User: The target is a sensory box histidine kinase/response regulator.

Target sequence: MSKRALVIEDNELVRETLKALLEFLNFEVITAENGEIALEKFVSQLNSNNFFDVILVDLVMPGMSGKEVIQELKKYDPNVNALISSGYFNDSSIVEYEKLGFKGVLNKPYTLEELKEVLKKLNLI

Starting minibinder: MTKEEMIEKYSRYWGVDRDFMRRIVETLVAVFGEAGLAALFELFPDIFARAFRRRDAKDKRRRQ

This is the structural model for those sequences.
Amino acid sequence: MSKRALVIEDNELVRETLKALLEFLNFEVITAENGEIALEKFVSQLNSNNFFDVILVDLVMPGMSGKEVIQELKKYDPNVNALISSGYFNDSSIVEYEKLGFKGVLNKPYTLEELKEVLKKLNLI
Amino acid sequence: MTKEEMIEKYSRYWGVDRDFMRRIVETLVAVFGEAGLAALFELFPDIFARAFRRRDAKDKRRRQ
């Protein structure tokens, strides 16, 4: 049974690479280039009873930040599994993200094995 | 493998414009690291070749 992922990433090359990697890991993947599009797609899928098993969101994006996106998504589904991707140590600690309700952090740079380990901890692979 | 080695190897191997390949490598190394990206390119060559050839063609049309 395929798991479903939403990838929220403003850089086209990064977004498409993450899509390909998650598809290799047997996810059905929907992408969004910003928070506004992500909210539209999330709500549309929810209204069709198509839930996401994981959301992968970049912390720093133009417009809505990854934090803001996840807070909005939780209004629709409080149990959403959100992973935040960050290259900045000065944004917050891993403990800080756990207090904000994220289920995991991907600290850039990360390997495919590190991505797989985070997904395994969530029982998604 | 270094960024420059990846740019040279995969630009030639996949027939992708060198400047575009540099953009790809520099962008993705920030996410996956040099060693991590090199491993991804070796593990999934067909996936990346297909994706980057399509994007290189699109980028060339926009420049023209």
């Amino acid at each position: 049974m395929s798991k479903r992922a939403l990838v929220i990433e403003d850089n086209e090359l990064v977004r498409e690479t993450l899509k390909a990697l998650l598809e290799f890991l047997n996810f059905e993947v929907i992408t969004a280039e910003n928070g506004e599009i992500a909210l539209e797609k999330f709500v549309s899928q929810l209204n069709s009873n198509n839930f996401f098993d994981v959301i992968l969101v970049d912390l720093v994006m133009p417009g809505m930040s990854g934090k803001e996106v996840i807070q909005e998504l939780k209004k629709y589904d409080p149990n959403v599994n959100a992973l935040i991707s960050s290259g900045y140590f000065n944004d917050s600690s891993i403990v800080e993200y756990e207090k904000l309700g994220f289920k995991g952090v991907l600290n850039k740079p990360y390997t495919l094995e590190e991505l797989k380990e985070v997904l395994k901890k969530l029982n998604l692979i | 493998m270094t960024k420059e080695e990846m740019i040279e190897k995969y630009s030639r191997y996949w027939g992708v414009d060198r400047d575009f390949m540099r953009r790809i490598v520099e962008t993705l190394v920030a996410v996956f690291g040099e060693a991590g990206l090199a491993a991804l390119f070796e593990l999934f060559p067909d996936i990346f070749a297909r994706a980057f050839r399509r994007r290189d063609a699109k980028d060339k049309r926009r420049r023209q």

Expert: All structures and binding effects here are computed rather than measured.

User: Binder L28, in helix 2, rests against target V14. Would the L28→N variant bind better or worse than the starting design?

Expert: Better, by prediction, and it becomes the baseline. N28 keeps the V14 contact, meets target T17, and hydrogen-bonds to both T17 and the backbone of target L13. Its amide probably satisfies polar groups that leucine cannot.

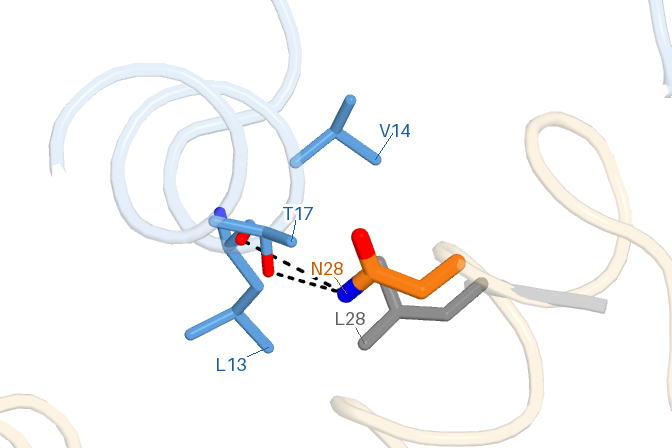
L28→N, with the old side chain gray, the new one orange, and target L13, V14 and T17 blue. Throughout, dashed lines are the polar contacts of just the one model drawn; the text follows the consensus of the predictions, so the two can differ.

User: Binder I47, in helix 4, touches target A20 and F24. Is it true that I47→Y would leave binding unaffected?

Expert: No, predicted binding drops, so I47 stays. Tyrosine keeps target F24 but loses A20, suggesting that its ring fits poorly against this helix.

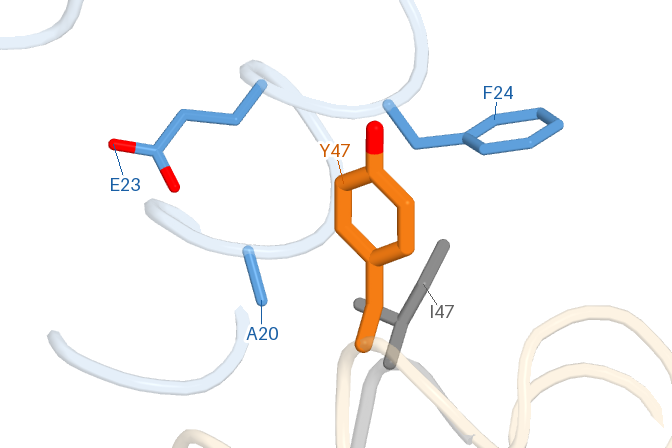
I47→Y beside target A20, E23 and F24.

User: Binder R55, in helix 4, forms a salt bridge with target E12. Would R55→L be a step backward?

Expert: No, a predicted step forward, and L55 joins the baseline. Leucine lies against target E12 and E16, while binder K58 takes up a salt bridge to E12. The binder may gain by covering the glutamates' carbon stems while still pairing with a charge.

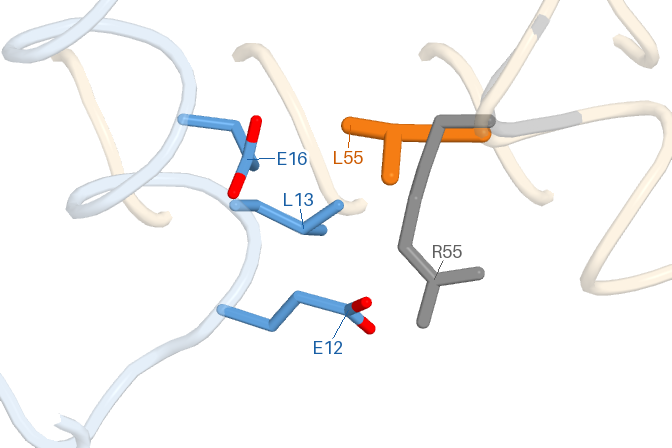
R55→L beside target E12, L13 and E16.

User: Binder N28 hydrogen-bonds to target L13 and T17, and its neighbor V29 grazes target P109. Would the binder bind better or worse after N28→L with V29→I?

Expert: Neither; predicted binding is similar, and the baseline stands. L28 touches target V14 and T17 without hydrogen bonds, I29 remains peripheral, and binder T27 shifts from target N11 to L13. These contacts don't explain why giving up asparagine costs nothing apparent here.

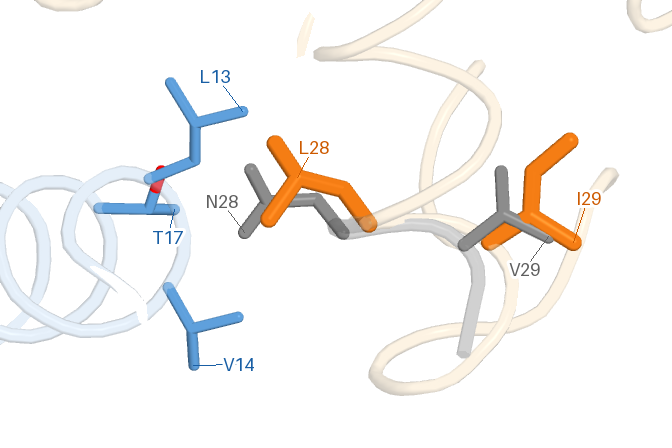
N28→L and V29→I with target L13, V14 and T17.

User: Binder L40, in helix 3, contacts target L21 and L112, and K58, in helix 4, pairs with target E12. Does L40→V with K58→R reduce binding?

Expert: No, it increases predicted binding, and both enter the baseline. V40 keeps only target L112, and R58 retains the salt bridge, though binder R62 loses its own to E12. Target L21 now meets binder I47 and F48 instead of F44. The smaller valine may let helix 4 settle closer, but neither substitution can be credited alone.

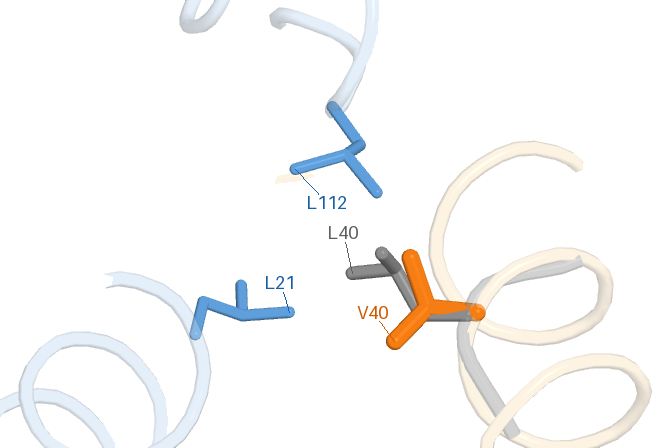
L40→V beside target L21 and L112.

User: Binder N28 bonds to target L13 and T17, while A51, in helix 4, hardly reaches target E16. Would a variant with N28→L and A51→I bind better or worse than the baseline?

Expert: About the same in the predictions, so neither is kept. The hydrogen bonds disappear, and I51 only skims target E16 and A20. Repacking might compensate, as binder T27 gains target L13 and binder V40 and F44 gain target L21, although other contacts are lost.

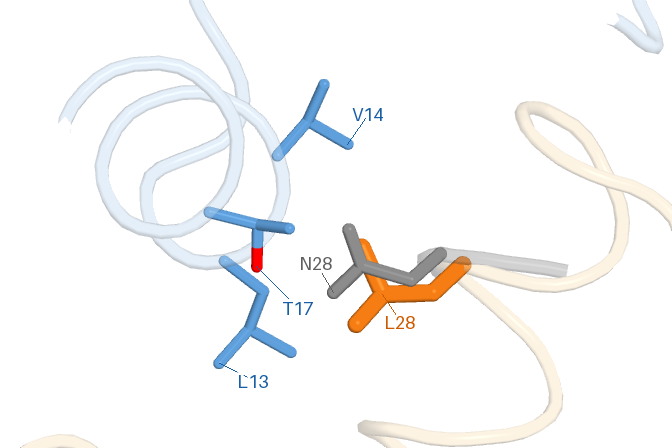
N28→L beside target L13, V14 and T17.

User: In helix 2, binder F20 touches target L13, and F32 nestles among target T17, L18, L21 and Y110. Is it true that F20→I with F32→V would leave binding unaffected?

Expert: No, predicted binding falls sharply, and both phenylalanines stay. The complex cannot be modelled reliably, so the new contacts are unknown. Valine is probably too small for the space F32 fills, but F20→I may contribute.

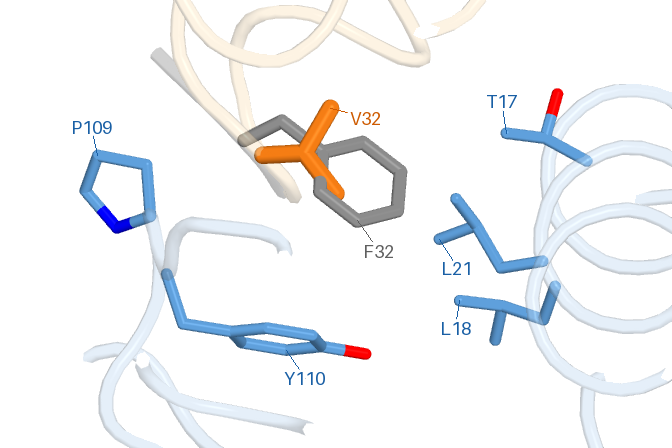
F32→V with target T17, L18, L21, P109 and Y110.

User: Binder A30, in helix 2, brushes target K108 and P109, and F48, in helix 4, covers target T17, A20 and L21. Would A30→E with F48→R be a step backward?

Expert: Yes, modelled binding worsens greatly, and the baseline stands. E30 remains marginal, while R48 abandons that patch for target F24. Putting a charge on a largely nonpolar surface is the likelier cause, though this variant doesn't isolate it.

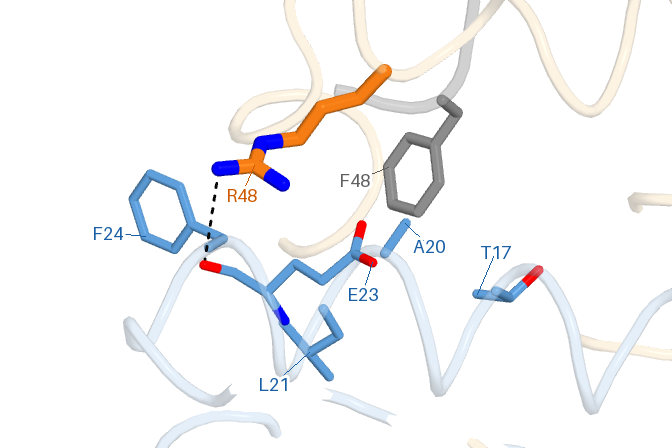
F48→R with target T17, A20, L21, E23 and F24.

User: Binder I24, in helix 2, leans on target L13. Would the binder bind better or worse after I24→G?

Expert: Much worse, according to the prediction, so I24 stays. Glycine scarcely reaches target L13. It probably both removes hydrophobic cover and loosens the helix.

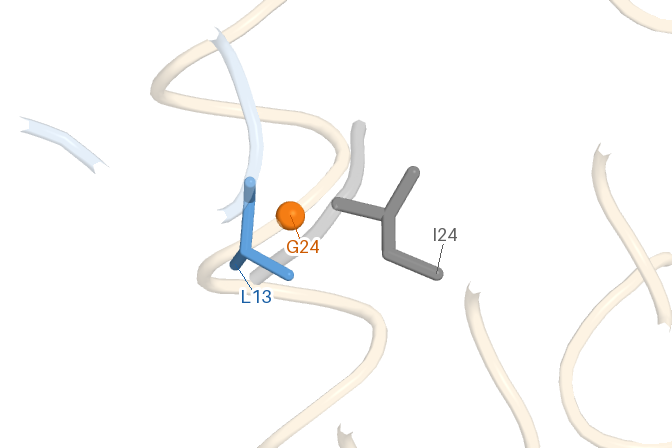
I24→G beside target L13.

User: Binder I47 now contacts target A20, L21 and F24. Does I47→F reduce binding?

Expert: Yes, it greatly reduces predicted binding and is not kept. The ring holds target A20 and F24 but trades L21 for E23, and binder V40 and F44 lose target L112. As with tyrosine, an aromatic side chain seems too bulky to seat properly.

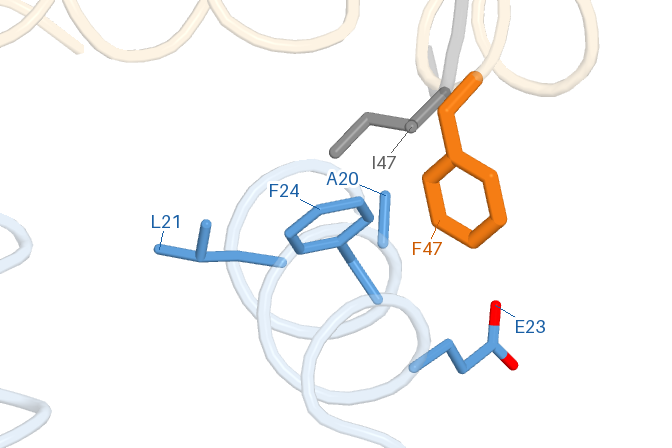
I47→F beside target A20, L21, E23 and F24.

User: With binder I24 resting on target L13, would the I24→A variant bind better or worse than the baseline?

Expert: Far worse, as computed, so I24 remains. Alanine still touches target L13, but binder I47 loses target L21. Since alanine suits helices, flexibility alone is unlikely to explain the glycine result; isoleucine's nonpolar bulk seems to matter.

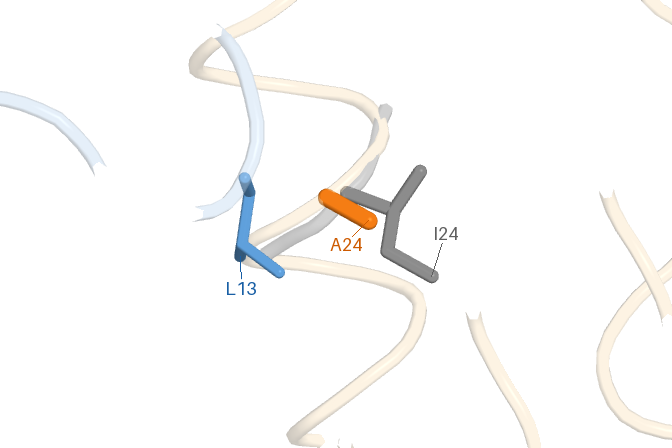
I24→A beside target L13.

User: Binder L55 lies against target E12 and E16. Is it true that L55→I would leave binding unaffected?

Expert: Yes, predicted binding is essentially unchanged, and the baseline keeps L55. I55 touches target E12 and L13, while binder A51 picks up target E16. This position appears to accept either aliphatic shape.

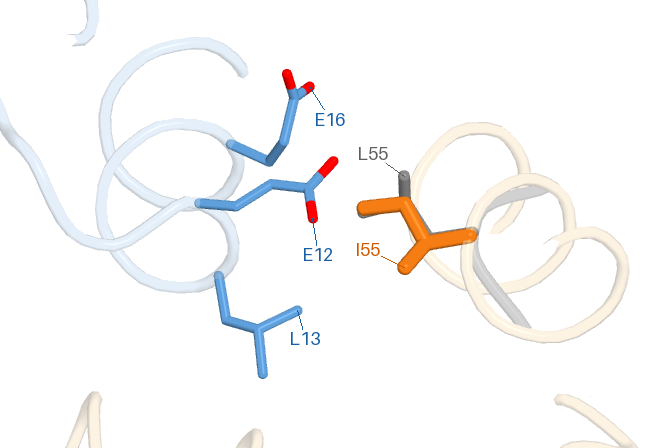
L55→I beside target E12, L13 and E16.

User: Binder I47 spans target A20, L21 and F24. Would I47→P be a step backward?

Expert: Yes, a large predicted one, so I47 stays. Proline makes only glancing contact with target A20, and binder F48 loses target L21. Lacking a backbone amide hydrogen, proline probably distorts helix 4 as well.

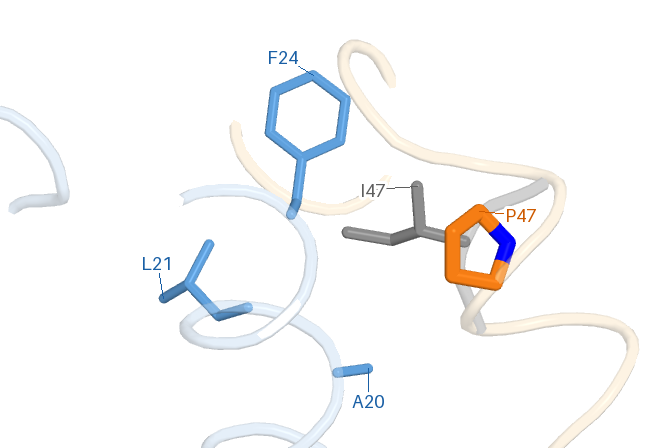
I47→P beside target A20, L21 and F24.

User: Binder I24 meets target L13, and I47 meets target A20, L21 and F24. Would the binder bind better or worse after I24→Y with I47→V?

Expert: It is expected to bind far worse, and neither is adopted. Y24 keeps target L13 and adds a hydrogen bond to target T17, but V47 reaches only target A20. Valine may be too short, tyrosine too large, or both.

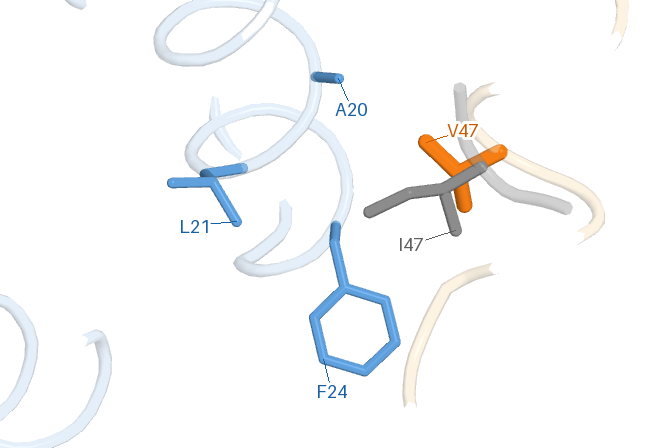
I47→V beside target A20, L21 and F24.

User: Binder T27, in helix 2, touches target N11, and I47 sits on target A20, L21 and F24. Does T27→M with I47→F reduce binding?

Expert: Yes, computed binding drops steeply, and the baseline stands. M27 keeps target N11 and adds L13, while F47 again swaps target L21 for E23. I47→F alone causes a large predicted loss, so methionine offers no evident rescue, and its own effect is unclear.

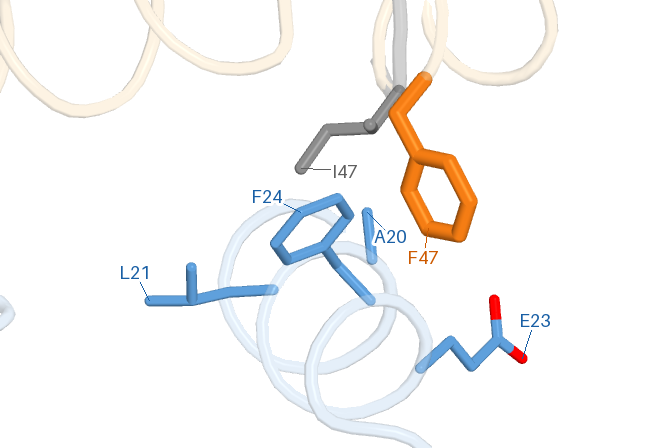
I47→F with target A20, L21, E23 and F24.

User: Binder F48 lies across target T17, A20 and L21. Would the F48→N variant bind better or worse than the baseline?

Expert: Much worse, by prediction, so F48 stays. Asparagine merely grazes target A20. Together with the arginine variant, this suggests that the patch needs a large nonpolar partner.

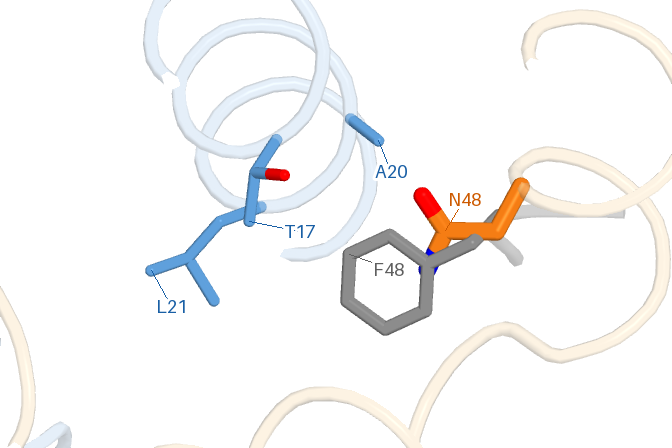
F48→N beside target T17, A20 and L21.

User: Binder N28 hydrogen-bonds to target L13 and T17, and V40 touches target L112. Is it true that N28→L with V40→L would leave binding unaffected?

Expert: No, predicted binding drops, and neither is kept. L28 touches only target V14. L40 regains target L21, while binder I47 loses target A20 and L21. Since the other variants carrying N28→L hold steady, crowding by L40 may contribute, but the effects aren't separated.

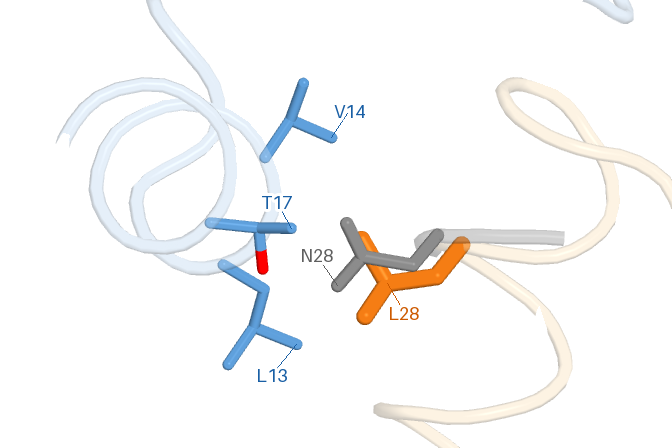
N28→L with target L13, V14 and T17.

User: Which design ranks best overall?

Expert: The one carrying L28→N, L40→V, R55→L and K58→R. It is predicted to bind far better than the start, with a confidently modelled interface.

Its sequence: MTKEEMIEKYSRYWGVDRDFMRRIVETNVAVFGEAGLAAVFELFPDIFARAFRRLDARDKRRRQ

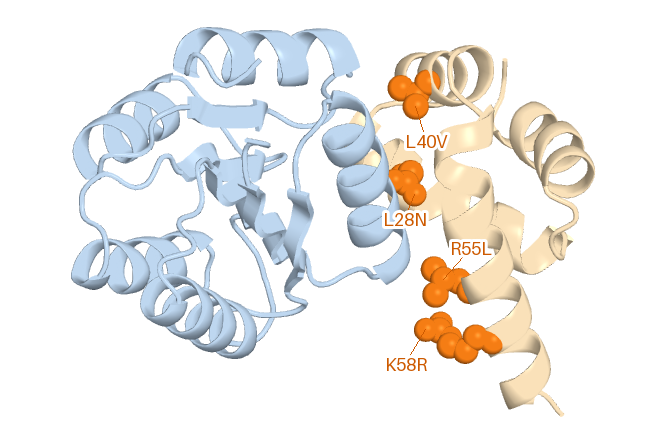
The final complex, with the target pale blue, the binder pale orange, and side chains that differ from the start as orange spheres.

User: What does this target want from a binder?

Expert: The predictions favor closely fitted nonpolar side chains along the target helix that runs through L13, T17, A20, L21 and F24. On the binder, that means isoleucine at 24 and 47, phenylalanine at 48, and probably phenylalanine at 32, which is only changed together with F20. Binder V31 makes a backbone hydrogen bond with target Y110, and binder F44 contacts target F24 and L112, though neither is varied.

Around this core, they favor binder N28 for its hydrogen bonds, although its advantage depends on context, and leucine or isoleucine at 55. Binder V40 and R58 are favored as a pair, placing a small aliphatic group by target L112 and a positive charge by target E12.

They disfavor shrinking binder I24, putting an aromatic ring or proline at 47, and making 48 polar or, probably, charged.